Side-chain changes in a minibinder against an SH3b domain-containing protein

The target is an SH3b domain-containing protein from Sphingomonadales.

Target sequence: MIRWKFLIPLVALCGMSVPAHAGDDDKVPYWASIDTDLANMRVGPGESYRIAWVYRREHLPVKIVRREGPWRLIEDPDGDKGWMRDLLLSRQRSAIVTGDGLIEMHAEGKAGSPVLWRIEPGVVGLLGNCESGWCGFDVEGHKGFVLSERLWGTGEP

Starting binder sequence: MSRKRYYKGYSGGGNKYKINEDAIYEAAKEILKKYGIEDEEAIEALAKAMREAINKYLPDKDKFVAKPVEEEE

Folding the sequences together gives this model.
């Protein structure tokens, strides 16, 4: 895509450019998230294929496991797979709270630090760094740390 | 004096992040079959109307938020 670095098309302007793209589009699997309020997932890679699911949660984490043109084969937190248009997806990392019962969001990534929030299963938030079993987590501006074992969307895809 | 941090456990706010379109289609097909209608366009039209009603009137569509911590007094 986009040339070679800005020094280049230009200043070097030139001739060479860096693709603006931040990830490696050729490699699967990778983490992504749904980037819209309503997103269709189809049984095949094309507009003529029937819709199996309609997703209603912006920033829902999904795993991209295959690409076919502008279509991505996604896997959702329940393990259901289907095809979604690339335009409905973002590389923004996110996670969804799993398991039973409320989880605690702590001020620091360690046990014993103050609890700031309790969060229901099914809450989706933006995912920060994970270290030693704790992940940064941001729910609508409420930031803190949660146990990675209660999140889906963490680690290697 | 610490302020009580309150959490509200809404059982109705479940993890409904997706709608089963195959289930809606089958429901529409079953309904129309009772009236002798098997036309695919009619089934798809009814299924679409049902999905749109669910999206418009389902109360928890975008309401999953973190709950504050409540301290006991």
């Amino acid at each position: 895509m986009i040339r070679w670095k800005f020094l280049i098309p230009l200043v070097a302007l030139c001739g060479m450019s860096v693709p603006a793209h931040a990830g490696d589009d050729d490699k699967v699997p990778y983490w992504a998230s749904i980037d819209t309020d309503l997103a269709n997932m189809r049984v095949g890679p094309g507009e003529s294929y029937r819709i199996a699911w309609v997703y209603r949660r912006e920033h829902l984490p999904v795993k991209i496991v295959r690409r076919e043109g502008p279509w991505r084969l996604i896997e959702d937190p329940d393990g259901d797979k289907g095809w979604m248009r690339d335009l409905l997806l973002s590389r923004q990392r996110s996670a969804i709270v799993t398991g039973d019962g409320l989880i605690e969001m702590h001020a620091e990534g360690k046990a014993g630090s103050p609890v700031l929030w309790r969060i229901e299963p099914g809450v989706v938030g933006l995912l920060g760094n994970c270290e030693s079993g704790w992940c940064g987590f941001d729910v609508e501006g409420h930031k803190g740390f949660v146990l990675s074992e209660r999140l889906w969307g963490t680690g290697e895809p | 004096m610490s302020r009580k941090r309150y959490y509200k456990g809404y059982s109705g706010g479940g993890n409904k992040y997706k709608i089963n379109e195959d289930a809606i289609y089958e429901a529409a097909k079953e309904i129309l079959k009772k009236y002798g209608i098997e036309d695919e366009e009619a089934i798809e039209a009814l299924a679409k109307a049902m999905r749109e009603a669910i999206n418009k009137y389902l109360p928890d569509k975008d309401k999953f938020v973190a709950k504050p911590v409540e301290e006991e007094e």

All structures and binding outcomes here are computed predictions, and none has been measured.

What is the predicted outcome of N15→E with K18→A in the starting binder?

Result: A large reduction in binding. Binder K18 lies against target W53 and Y55 and forms salt bridges with D76, D78 and D80, while binder N15 has no steady contact. The variant cannot be placed reliably on the target. Removing the lysine from that acidic cluster is the likelier cause, though the changes are not tested separately. The start remains the running best.

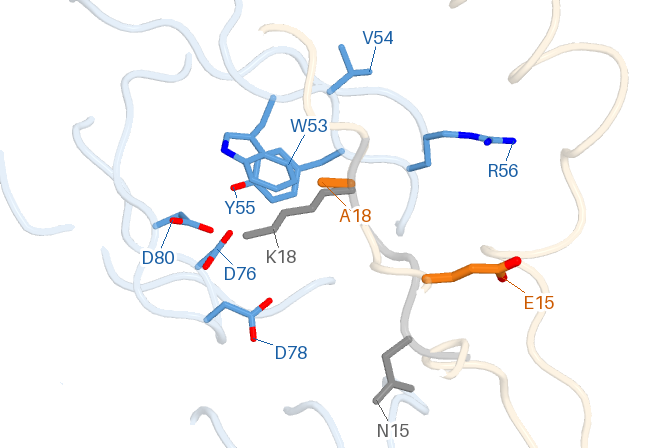
K18→A and N15→E, with old side chains gray, new ones orange and target residues, including W53, Y55, D76, D78 and D80, blue. The close-ups each come from a single predicted structure, whose polar contacts are dashed; the text counts only contacts that most of the models share.

Would passing over K8→L with E21→A mean missing a better binder?

Result: Yes, predicted binding is far better. Binder K8 only grazes target E120, whereas leucine nestles against W117, I119 and H142 and makes backbone hydrogen bonds with R118 and E120. A nonpolar side chain seems to suit this patch and help the strands pair. Binder A21 keeps the glutamate's contacts except target V54. The pose also shifts, bringing binder Y10 against target R57 and V123. Both changes carry forward in the new running best, with the credit undivided.

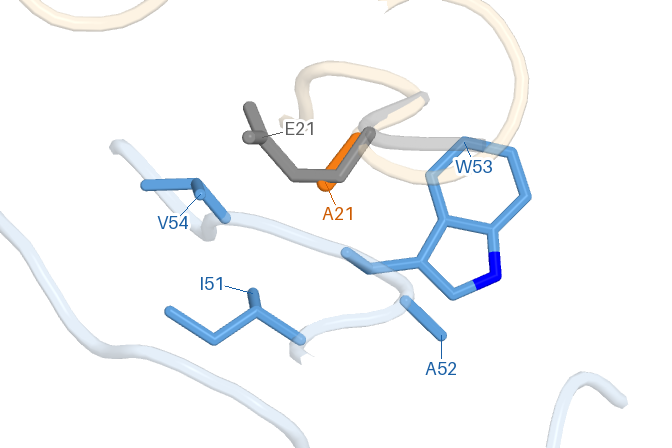
E21→A beside target I51, A52, W53 and V54.

Is R51→Y with N55→E deleterious to binding?

Result: Yes, it is predicted to be. Binder Y51 rests on target V54, which the arginine only brushed, and E55 turns a hydrogen bond with target R56 into a salt bridge. Against these apparent gains, binder I19 leaves target R56, and two hydrogen bonds to target E120 disappear. The contacts do not clearly explain the decline.

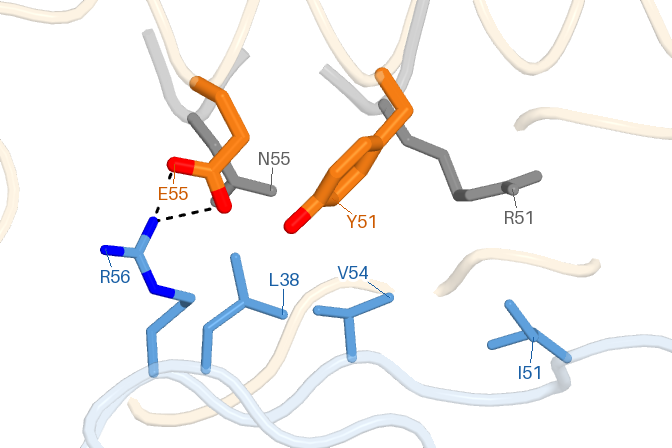
R51→Y and N55→E with target L38, I51, V54 and R56.

How would binding shift if the binder took on S2→N and L8→F?

Result: It would likely weaken. Binder position 2 has no steady contact either way. F8 loses the leucine's packing against target W117, I119 and H142, along with its backbone pairing to R118 and E120. The rigid ring probably fits this patch less well.

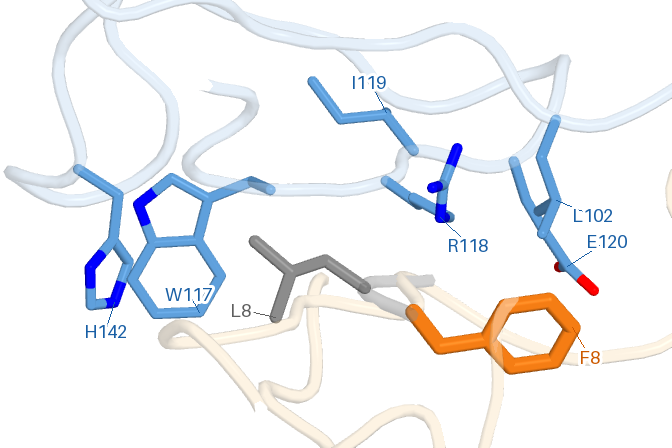
L8→F among target W117, R118, I119, E120 and H142.

What is the binding outcome of D22→P?

Result: A predicted reduction. Binder D22 makes a salt bridge with target R50 and a backbone hydrogen bond with A52. Proline still touches target A52 but loses both bonds. It has no backbone amide hydrogen to donate, which plausibly makes it a poor choice at this end of the first helix.

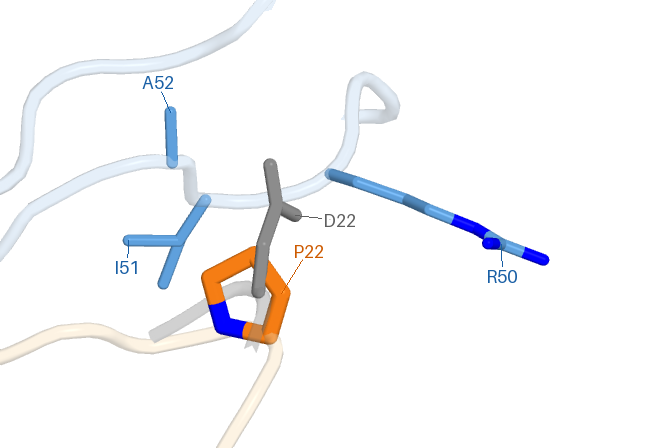
D22→P beside target R50, I51 and A52.

Would dropping Y10→S with E73→Q from the panel mean missing a better binder?

Result: No, computed binding declines. On the binder's first strand, Y10 leans on target R57 and V123 and hydrogen-bonds to the backbone of V124. Serine keeps only a backbone hydrogen bond to target E120. Binder position 73 has no steady partner before or after, so the missing ring is the likelier cause.

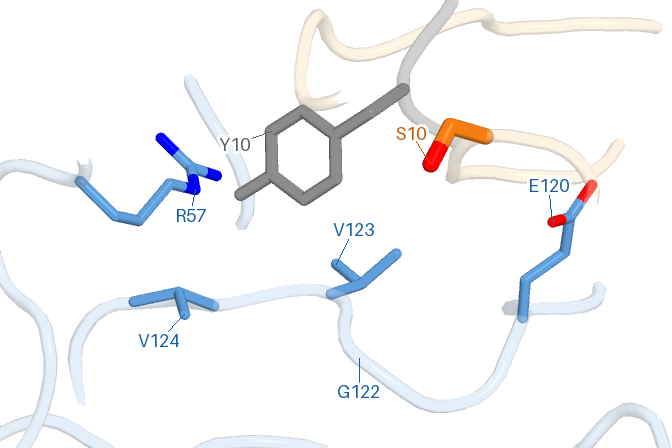
Y10→S near target R57, E120, V123 and V124.

Is D22→L with N55→L harmful to binding?

Result: No, it is predicted to be advantageous. Binder L22 trades the salt bridge with target R50 for packing and, unlike proline, keeps the backbone bond to A52. Binder L55 gives up a hydrogen bond to target R56 for a nonpolar contact with L38. Target R50 also finds new partners, a hydrogen bond from binder Y25 and salt bridges with E40 and E44. Either change could be responsible, and both join the running best.

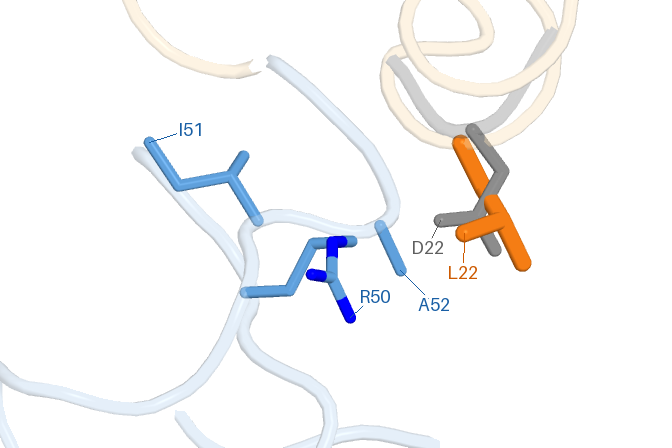
D22→L beside target R50, I51 and A52.

How would binding respond to Y10→S with Y25→R?

Result: It would probably weaken. Binder S10 again loses the tyrosine's contacts with target R57, V123 and V124. Binder R25 still lies against target R50, but replaces a hydrogen bond with a close approach of two positive charges. Either could contribute.

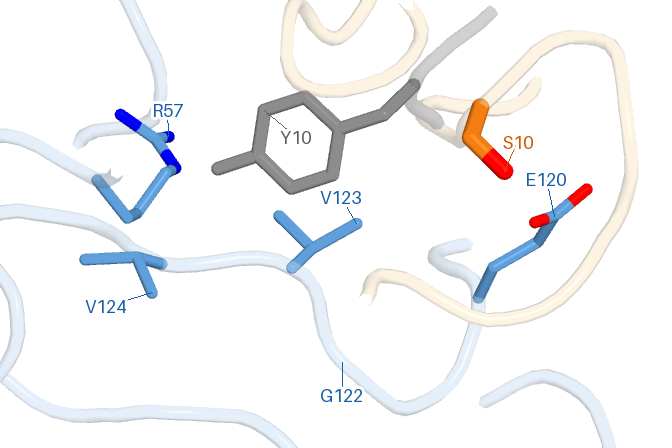
Y10→S with target R57, E120, V123 and V124.

What comes of Y25→R with F64→V?

Result: No meaningful shift in predicted binding. Binder R25 again sits near the like charge of target R50. Binder V64 loses target V123, keeps V139 and E140, and adds a backbone hydrogen bond to E140. Unless these changes offset each other, both are tolerated, which points to Y10→S as the previous variant's main liability. Neither is carried forward.

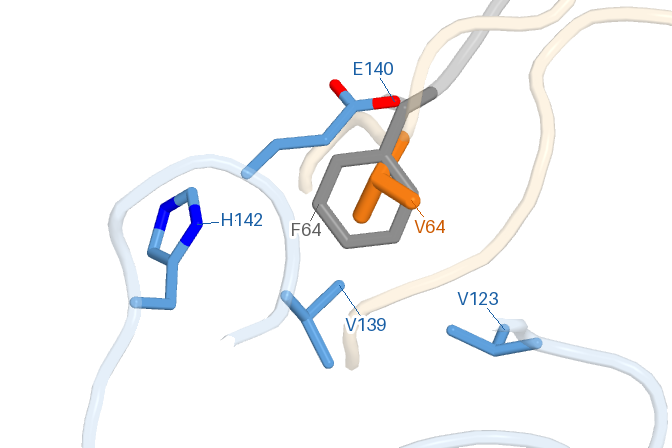
F64→V near target V123, V139, E140 and H142.

Would leaving out K16→V mean overlooking a better binder?

Result: No, it is expected to bind about the same. Binder K16, in a loop, only skims target R56 and R57. Valine hydrogen-bonds to R56 through its backbone, a contact that needs no particular side chain. The running best keeps its lysine.

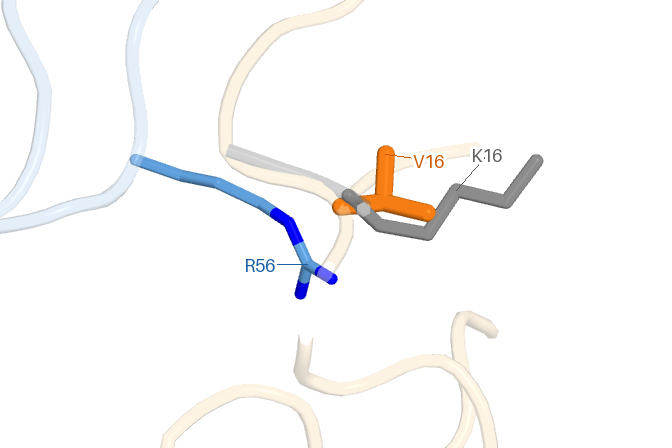
K16→V beside target R56.

Is P59→D deleterious to binding?

Result: No, modelled binding improves. Binder P59, in the second helix, has no steady contact, whereas aspartate forms a salt bridge with target R56. Elsewhere, binder Y6 gains packing on target W117 and backbone pairing with R118, while a few other contacts lapse. This single change earns the credit, plausibly by complementing the arginine's charge, and enters the running best.

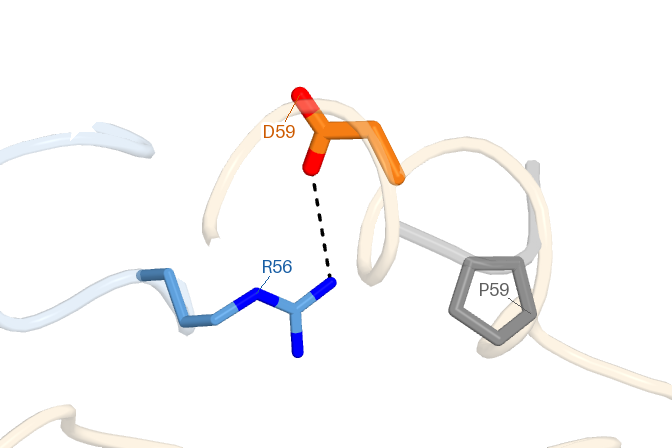
P59→D beside target R56, with the old binder laid onto the new pose.

How would binding shift if the binder took on K16→Y?

Result: It would probably not shift. Lysine and tyrosine both make the backbone hydrogen bond to target R56, and the ring adds no contact of its own. As with valine, the side chain seems to matter little, and the running best stands.

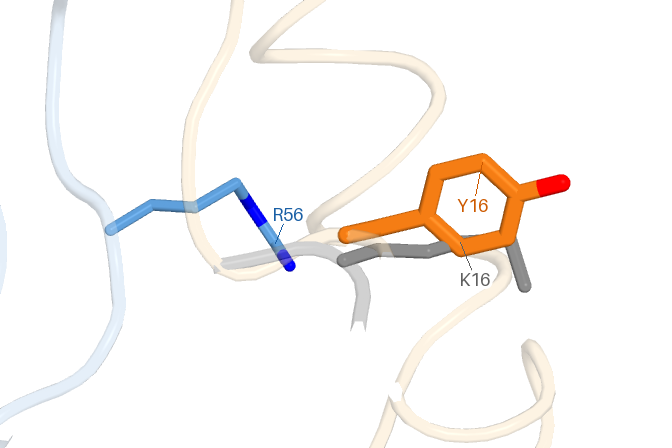
K16→Y beside target R56.

What is the binding outcome of L8→K with G14→D?

Result: A large predicted reduction. Binder K8 touches only target E120, giving up the leucine's packing on W117, I119, V139 and H142 and its backbone pairing. Binder D14 loses the glycine's faint contact with target P121. A charge probably suits the leucine's largely nonpolar site badly, although replacing a flexible loop glycine may add to the cost.

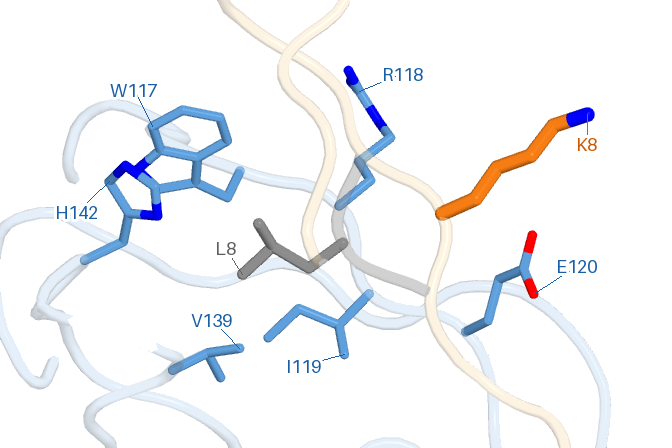
L8→K among target W117, I119, E120, V139 and H142.

Would setting aside L8→Y with N15→M mean missing a better binder?

Result: No, predicted binding declines. Binder Y8 keeps the backbone pairing and most of the packing, and adds a hydrogen bond to target H142, but loses I119. Binder M15 loses the asparagine's contact with target G122. Of the residues tried at position 8, only leucine packs against target I119, which may explain its advantage, though this pair does not isolate it.

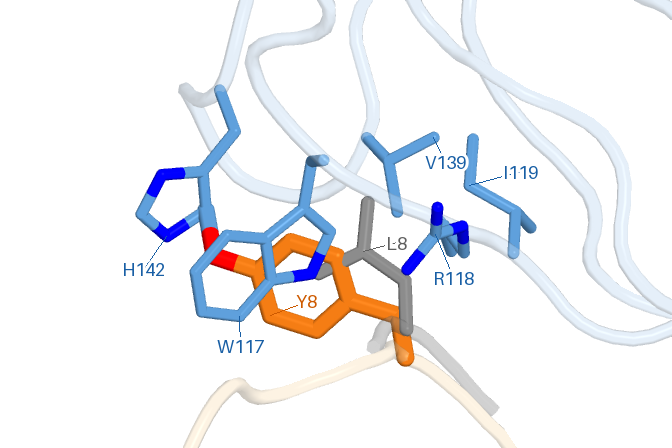
L8→Y among target W117, I119, V139 and H142.

Is Y10→V with D62→E detrimental to binding?

Result: Yes, it is predicted to be severely so. Binder V10 scarcely reaches target R57 and V123 and loses the tyrosine's hydrogen bond to V124. Binder E62 retains the aspartate's salt bridges with target R56 and R57, so suspicion falls mainly on position 10. Nonpolar character alone does not appear to replace tyrosine's reach and hydroxyl.

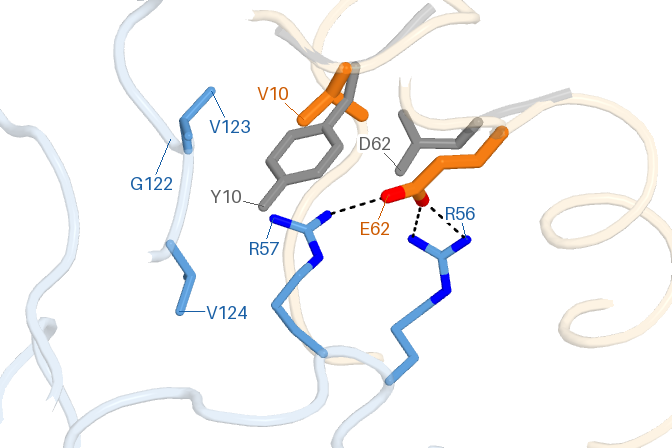
Y10→V and D62→E with target R56, R57, V123 and V124.

How would binding respond to K4→N?

Result: It would likely stay about the same. Binder K4 sits in a loop without a steady partner, and asparagine only brushes target V115 and R118. The position appears peripheral, and the change is not kept.

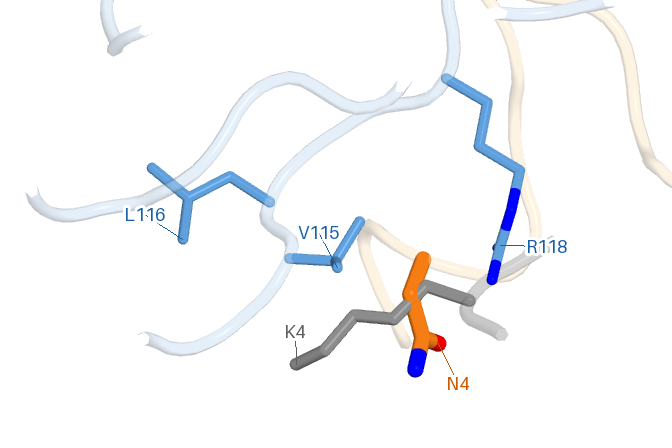
K4→N near target V115, L116 and R118.

What comes of K4→A with Y10→S?

Result: A large reduction in computed binding. Neither residue at binder position 4 holds the target, while S10 is left with only glancing contacts to target E120 and V123. The salt bridge between binder D59 and target R56 also disappears. Every variant that replaces Y10 fares worse, whatever accompanies it, which suggests that the tyrosine is an anchor.

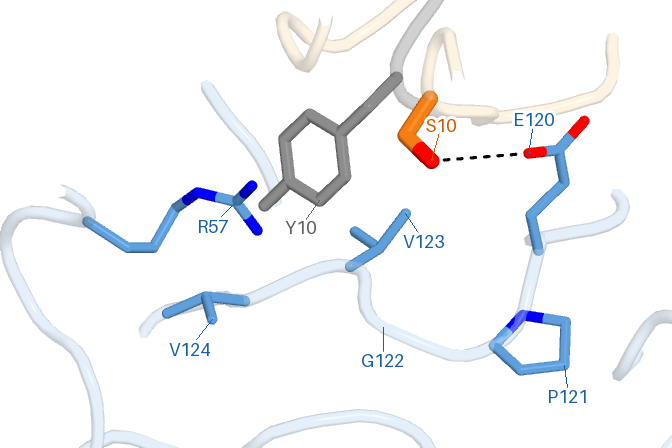
Y10→S near target R57, E120, P121, V123 and V124.

Would skipping L58→Y with D62→Y mean missing a better binder?

Result: No, binding is expected to decline. Binder Y58 reproduces the leucine's packing and backbone hydrogen bond with target R56. Binder Y62 exchanges salt bridges with target R56 and R57 for a backbone hydrogen bond to R56. Losing a negative charge beside these arginines is the likelier cause.

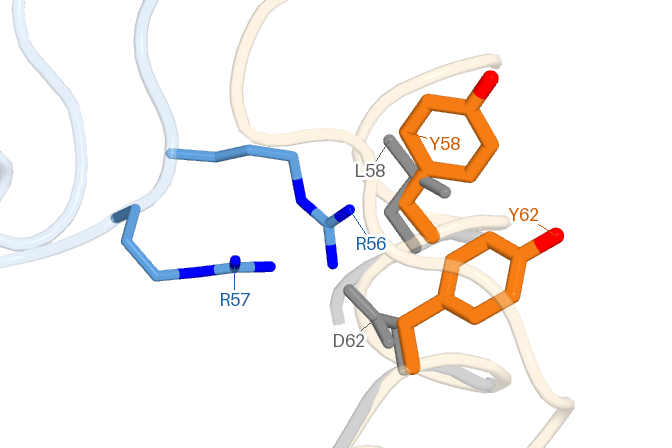
L58→Y and D62→Y beside target R56 and R57.

The best design overall carries K8→L, E21→A, D22→L, N55→L and P59→D. It is predicted to bind far better than the start, with a confidently modelled interface.

Final binder sequence: MSRKRYYLGYSGGGNKYKINALAIYEAAKEILKKYGIEDEEAIEALAKAMREAILKYLDDKDKFVAKPVEEEE

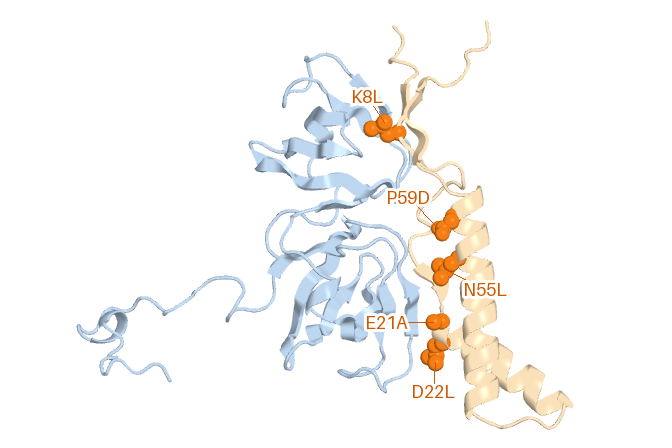
The final complex, with the target pale blue, the binder pale orange and side chains that differ from the start as orange spheres.

The predictions favor a binder that pairs its backbone with two stretches of the target, around R118 to E120 and A52 to R56. Along the first, they favor leucine at binder position 8, against target W117, I119, V139 and H142, and tyrosine at binder position 10, reaching target R57, V123 and V124. Along the second, the best design keeps binder Y17 against target Y55, L60, P77 and I96, and a positive binder K18 beside target D76, D78 and D80. Alanine at binder position 21 and leucines at 22 and 55 belong to the favored combination, though none is tested alone. Acidic side chains at binder positions 59 and 62 suit target R56 and R57, while binder E40 and E44 meet target R50.

Binder positions 4 and 16 appear tolerant. The predictions argue against lysine or an aromatic ring at position 8, a small residue at 10 and proline at 22, and, less directly, against removing the charge at 18 or 62.